Q: The target is the dual-action ribosomal maturation protein DarP from Succinivibrionaceae.

Target sequence: MAEQQYFSGFDSEPEEISRSAQKREAQAVRKLADDLAKLGSEAFNALTFPDDEVKQALLTARSLKRNSDERRRQLQYAAKLMRNYDLAPLKQELSMQGASAAVDPNAMRLEHLRSELIASGAPAINALCALIYDIDRNKLRTLVKKAQQEVLKEQSAKPALRELYQYLKSSFAQSKVAIPASLLN

Starting minibinder: DEEEETEEEKKERIKTLLKQIKEKIKKKGYSSFFTRILESIAERFAKGGDDLEILIRALENMYYAVQ

Predicted structure:
């Protein structure tokens, strides 16, 4: 009885509305996946995911090079997985963290800057000093050294990483130098 | 009579340093982070208002720090 299943064909308005609603839902879930990929590690790890497979798919995307085809495909895959779950609790937790914290591009720029300072040391420190003239060079070097040593210890507590992040944030705010948007790309 | 650099000479030196640092970073294989932050510095420099001596010393420090 193949054609009897076409009852929806007699009422094109409900089918068109349903297809539009599914498209909007897919776009919203993909945006949620993109937002989760942009979170800082502390914020991401604080969330409760509906299933470990969703968390692992997003972690894989987060490990891939930004703006790569691999990352885009992985996010598409993660978004497809997410549609199989009730996402309301995850959205609520993200909202409770604060919309500005969850999707604040400046926070992600600062985390990336922090990572480059730790990875590269003196070249990155001097690049930042060329961008922010009045930054305390000696304090910056000390904070970067502490953060580098902390990363090597493999401890769960990361007070030096947090201190460096806060120092970077206050330094841009005090200098009134805009955080370069290009740091995320 | 003194060897004091003119403002124009300092500006040319900054342009040269930015180019040299970019080439050194590229040759040494540093991440695109450095190119992007150099672009931010260059954009601000083009608008004017920088303390040219401070910027020169910061760029010289950066140049020698790239290994």
């Amino acid at each position: 009885m193949a054609e009897q299943q076409y009852f929806s064909g007699f009422d094109s308005e409900p089918e068109e509305i349903s297809r539009s609603a599914q498209k909007r839902e897919a776009q919203a879930v993909r945006k949620l996946a993109d937002d989760l990929a942009k979170l800082g590690s502390e914020a991401f790890n604080a969330l409760t995911f509906p299933d470990d497979e969703v968390k692992q798919a997003l972690l894989t995307a987060r490990s891939l090079k930004r703006n790569s085809d691999e990352r885009r495909r992985q996010l598409q895959y993660a978004a497809k997985l997410m549609r199989n779950y009730d996402l309301a609790p995850l959205k609520q937790e993200l909202s409770m963290q604060g919309a500005s914290a969850a999707v604040d591009p400046n926070a992600m720029r600062l985390e990336h800057l922090r990572s480059e300072l730790i990875a590269s040391g003196a070249p990155a420190i001097n690049a930042l000093c060329a961008l922010i003239y009045d930054i305390d060079r000696n304090k910056l070097r000390t904070l970067v050294k502490k953060a580098q040593q902390e990363v090597l210890k493999e401890q769960s507590a990361k007070p030096a990483l947090r201190e460096l992040y806060q120092y970077l944030k206050s330094s841009f705010a005090q200098s009134k130098v805009a955080i370069p948007a290009s740091l995320l790309n | 009579d003194e060897e004091e650099e003119t403002e124009e000479e300092k500006k040319e030196r900054i342009k040269t340093l930015l180019k040299q640092i970019k080439e050194k970073i590229k040759k040494k294989g540093y991440s695109s982070f450095f190119t992007r932050i150099l672009e931010s510095i260059a954009e601000r420099f083009a608008k004017g208002g920088d303390d040219l001596e401070i910027l020169i010393r910061a760029l010289e420090n950066m140049y020698y720090a790239v290994q």

A: All the structures and binding outcomes here are computed, not measured.

Q: The first mutant carries the binder substitutions F34L, R44H, L55I and M62W. On the target, F34 touches S120, P123 and A124, R44 hydrogen-bonds to A130, L131 and Y133, L55 meets Y133, and M62 meets N126 and A127. Would you keep it or drop it?

A: Drop it; predicted binding suffers badly, with no reliable placement on the target. Histidine may be too short to replace arginine's bonds, but no substitution can be singled out.

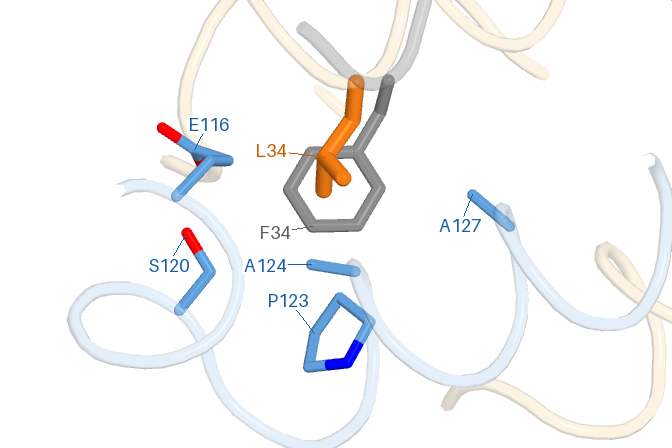
F34L near target S120, P123 and A124, with the old side chain gray, the new one orange and target residues blue. Dashes in these pictures mark polar contacts in a single prediction; the text goes by what most predictions agree on, which may be fewer bonds.

Q: Say what S31H, F33K, F34L and V66I do to the interaction. S31 hydrogen-bonds to target E116, F33 lies against H112, L113, E116 and L183, F34 covers P123, and V66 grazes it.

A: They loosen the modelled interaction greatly, leaving its geometry uncertain. Removing neighboring aromatic rings probably sacrifices buried nonpolar surface.

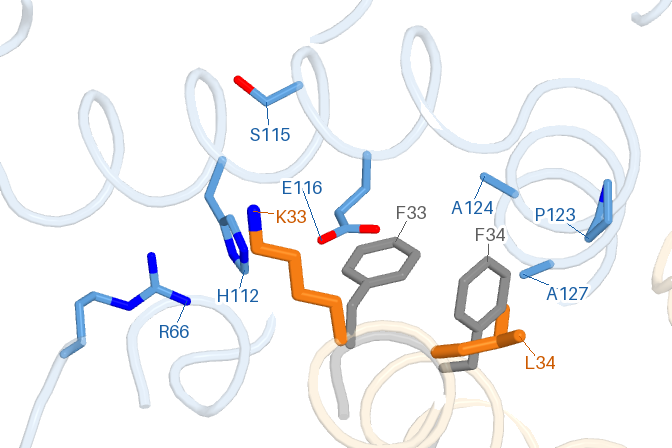
F33K and F34L overlaid on the earlier pose, near target H112, E116 and P123.

Q: Consider I37L, R44N, D51E and A65V. I37 touches target A127 and L131, R44 bonds to Y133 and nearby backbone, D51 brushes Y133, and A65 meets A122 and P123. Do they raise, lower or preserve binding?

A: They lower predicted binding sharply, and no dependable complex emerges. Asparagine lacks arginine's reach, which may contribute.

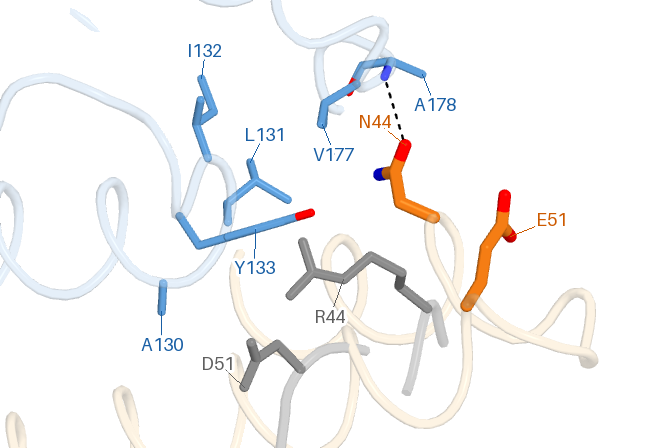
R44N and D51E near target A130, L131 and Y133.

Q: L55E and M62R replace side chains resting on target Y133 and on N126 and A127, respectively. Keep or drop?

A: Drop them; computed binding is far worse, without a settled position. Both put charge where nonpolar side chains sat, and burying charge is costly.

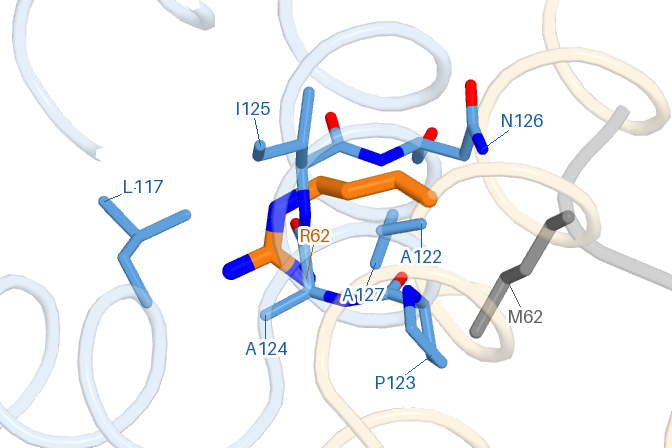
M62R overlaid on the earlier pose, near target N126 and A127.

Q: What do F34H, S40L, L55E and A65V do? The old residues touch target P123, P180, Y133 and A122, respectively.

A: The predicted interaction weakens greatly, and the binder cannot be placed with confidence. Added polarity at 34 and 55, or crowding at 40 and 65, could be responsible.

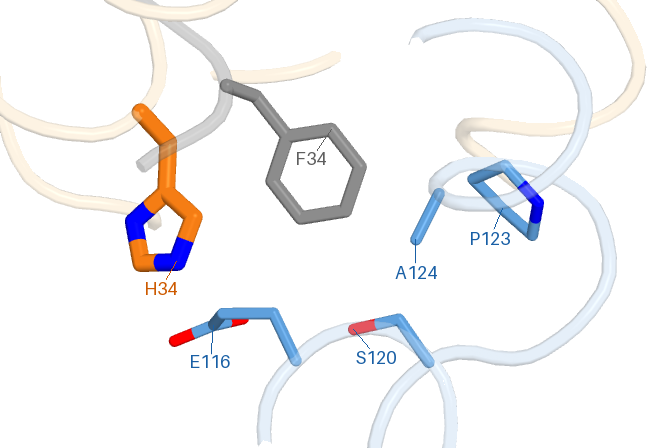
F34H overlaid on the earlier pose, near target S120, P123 and A124.

Q: Consider I37V and D50Y. I37 spans target A127 and L131, while D50 hydrogen-bonds to Y133. Which way does binding go?

A: Down, in the prediction. V37 reaches A127 but not L131, suggesting valine is too short. Y50 touches Y133 and bonds to the A130 backbone, while binder R44 loses its own bond there, and both R44 and L55 stop nestling against Y133. The starting design remains the best design so far.

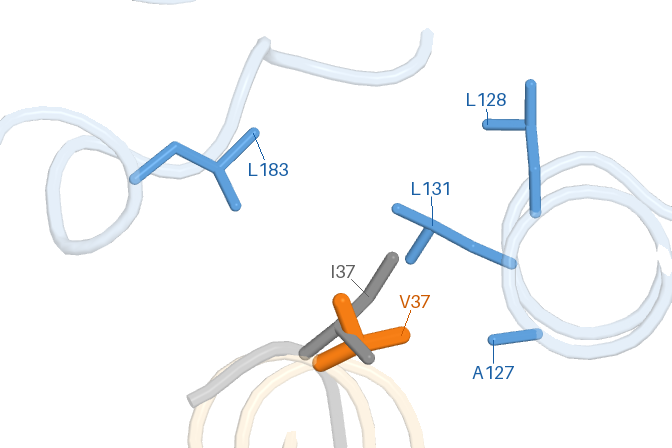
I37V near target A127 and L131.

Q: Would you keep R36K, S40A, A58K and N61R? R36 hydrogen-bonds to target S182's backbone, S40 touches P180, A58 touches A130, and N61 bonds through its own backbone to N126.

A: Keep them; predicted binding improves, making this the best design so far. K36 bonds to target N185's backbone, and A40 touches L131 as well as P180. K58 bonds to the backbone of L131 and R61 to those of C129 and Y133, both also lying against Y133, though binder M62 loses N126. Long, positive side chains plausibly suit the exposed carbonyls where this target helix ends, but the credit is shared.

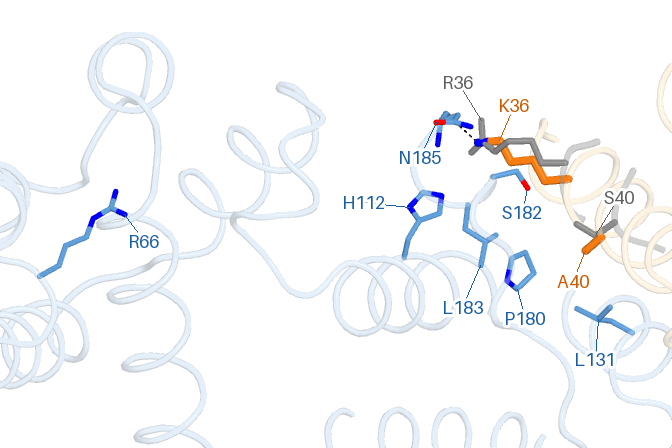
R36K and S40A near target L131, P180, S182 and N185.

Q: On that design, say what E39I and R61F do. E39 skims target S182, and R61 bonds to the C129 and Y133 backbone.

A: They loosen the computed interaction severely, with no trustworthy arrangement. Phenylalanine's ring cannot donate arginine's hydrogen bonds, a likely cost.

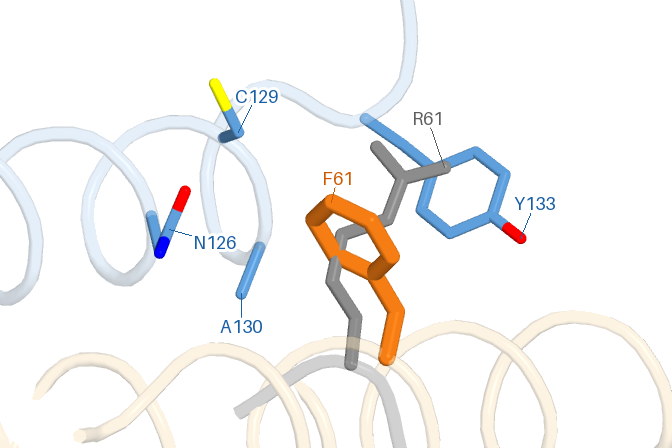
R61F overlaid on the earlier pose, near target C129, A130 and Y133.

Q: Consider F34D and R57F. F34 now covers target P123, A124 and A127, and R57 leans on Y133. Is binding raised, lowered or preserved?

A: Lowered greatly in the model, which finds no convincing fit. Aspartate seems ill suited to a proline and alanine surface, although R57F may also matter.

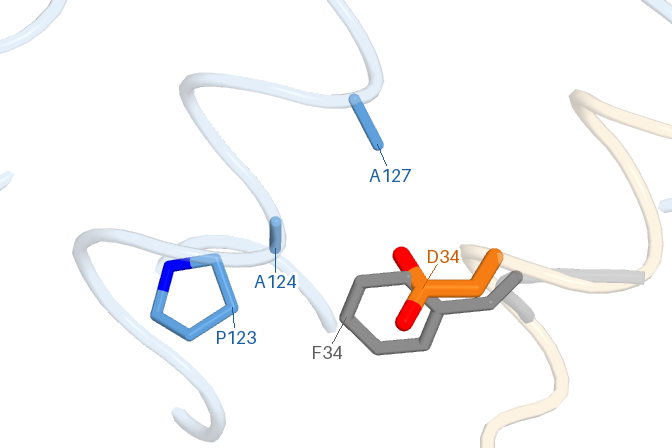
F34D overlaid on the earlier pose, near target P123, A124 and A127.

Q: Next are F34S, I41M, K58Q and R61L. F34 covers that same patch, I41 touches target A130 and L131, and K58 and R61 bond to the neighboring backbone. Keep or drop?

A: Drop them; expected binding falls steeply and the placement is doubtful. Nonpolar coverage and charged hydrogen-bond donors go together, so either loss might explain it.

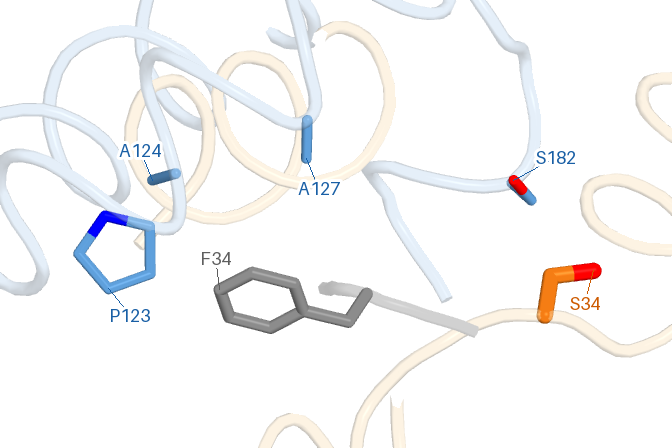
F34S overlaid on the earlier pose, near target P123, A124 and A127.

Q: What do F34Y, I37S, A40D and R61H do? F34 sits by target P123, I37 and A40 share L131, and R61 bonds to C129 and Y133.

A: They greatly weaken the predicted interaction, leaving the complex unresolved. Polar groups around L131 probably fit poorly, so this says little about tyrosine alone.

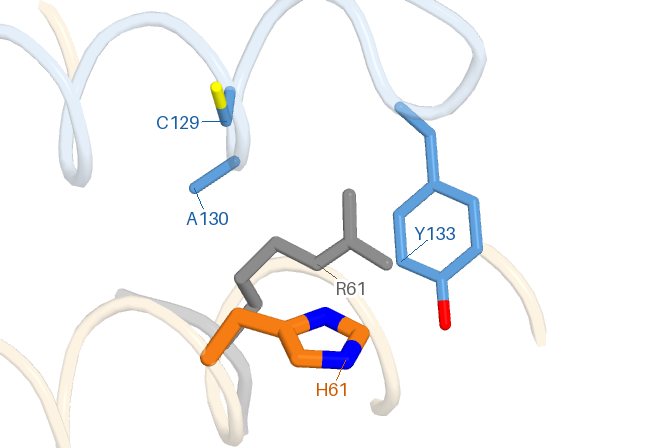
R61H overlaid on the earlier pose, near target C129, A130 and Y133.

Q: Consider A42I and I54L. Neither old residue steadily touches the target in the best design so far. How does binding respond?

A: Predicted binding rises greatly, and this mutant becomes the best design so far. L54 rests against target Y133, perhaps because leucine branches farther from the backbone and meets the ring better. I42 still has no steady target contact; it might stabilize the binder, but the contacts cannot show that.

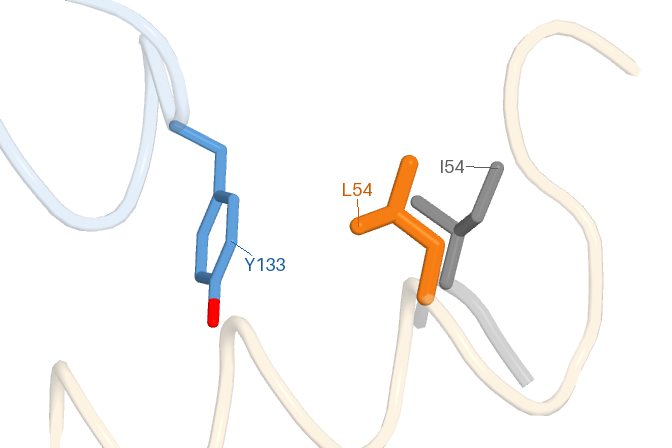
I54L beside target Y133.

Q: Building on that, would you keep Y30R, F33S, I41S and K58R? Y30 touches target P123, F33 touches L113, E116, A124 and L183, I41 meets A130 and L131, and K58 bonds to L131's backbone.

A: Drop them; modelled binding suffers heavily, with no credible docking. Stripping away large hydrophobic side chains is a likelier cause than the conservative K58R.

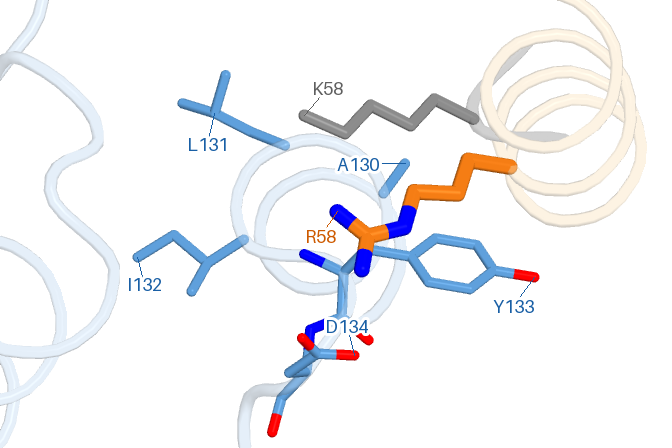
K58R overlaid on the earlier pose, near target L131 and Y133.

Q: Say what F34A, K36L, R61D and M62V do. F34 covers target P123, A124 and A127, K36 bonds to S182 and N185, R61 bonds to C129 and Y133, and M62 touches A127 and A130.

A: The predicted interaction loosens greatly, and the binder shifts. A34 has no steady contact, L36 touches target A181 and S182, and V62 touches N126 and A127. D61 contacts N126 and forms a salt bridge with R137, while binder R44 trades its bond to K176 for A130, L131 and Y133. These gains apparently cannot repay the lost ring and backbone bonds.

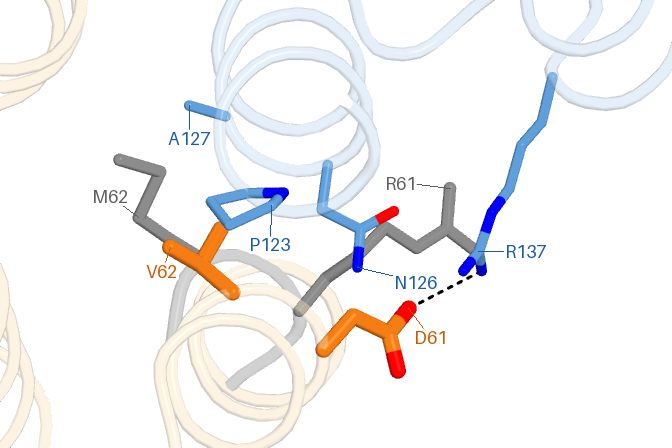
R61D and M62V near target N126, A127 and R137, with the old binder overlaid on the new pose.

Q: Consider R44L and A65Y. In the best design so far, R44 bonds to target K176's backbone and touches V177, and A65 touches N126. Is binding raised, lowered or preserved?

A: Lowered sharply, by prediction. L44 keeps V177 but loses the hydrogen bond. Y65 touches target N126 and R137 and bonds to N126 through its own backbone, while binder M62 loses A127 and K36 rearranges around S182. The missing arginine or tyrosine's bulk could be the cause.

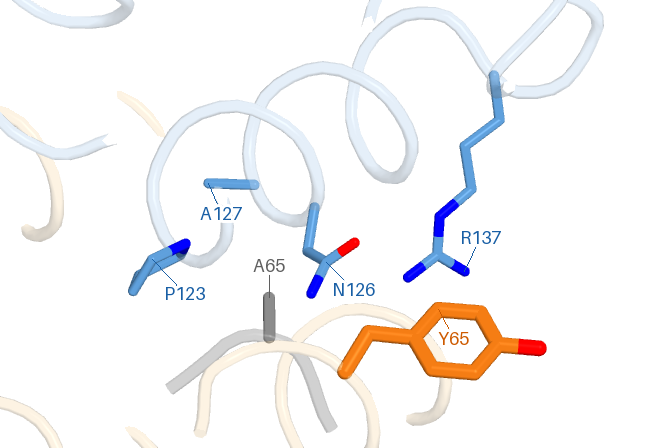
A65Y near target N126 and R137.

Q: Would you keep S31T, R44M, R61F and M62W? S31 bonds to target E116, R44 to K176, and R61 to C129 and Y133, while M62 touches A127 and A130.

A: Drop them; computed binding is far worse. T31 only grazes target E116, M44 keeps V177, F61 touches C129, A130 and R137, and W62 keeps methionine's partners. Binder A40 loses L131. Much of the packing survives, but the hydrogen bonds at 31, 44 and 61 vanish, suggesting that nonpolar contact cannot replace them.

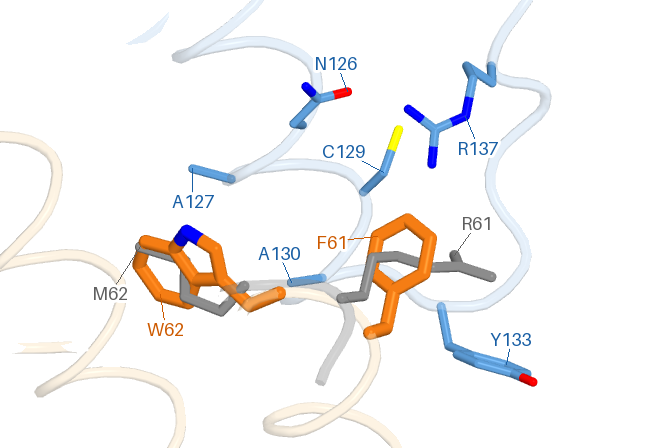
R61F and M62W near target A127, C129, A130 and R137.

Q: Which design is best overall?

A: The one carrying R36K, S40A, A42I, I54L, A58K and N61R. It is predicted to bind far better than the start, with a confidently modelled interface.

Final sequence: DEEEETEEEKKERIKTLLKQIKEKIKKKGYSSFFTKILEAIIERFAKGGDDLELLIRKLERMYYAVQ

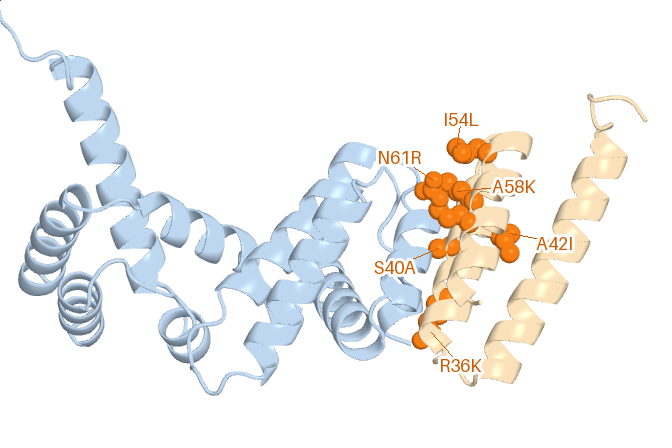
The final complex, with the target pale blue, the binder pale orange and side chains that differ from the start as orange spheres.

Q: What does this target want from a binder?

A: The predictions favor a hydrophobic center edged with hydrogen-bond donors. Binder Y30, F33 and F34 supply aromatic rings over target L113, P123, A124 and L183. I37, I41 and M62 cover target A127, A130 and L131, and a small A40 fits beside P180.

At the edges, they favor serine at binder position 31 for target E116, and long, positive side chains at 36, 44, 58 and 61 for the backbone of S182 and N185, K176, L131, and C129 and Y133, respectively. Target Y133 also draws in binder L54 and R57.

They argue against shrinking the hydrophobic side chains, putting charge among them, enlarging A65, or replacing R44 or R61. Since substitutions always come in groups, each individual preference remains an inference.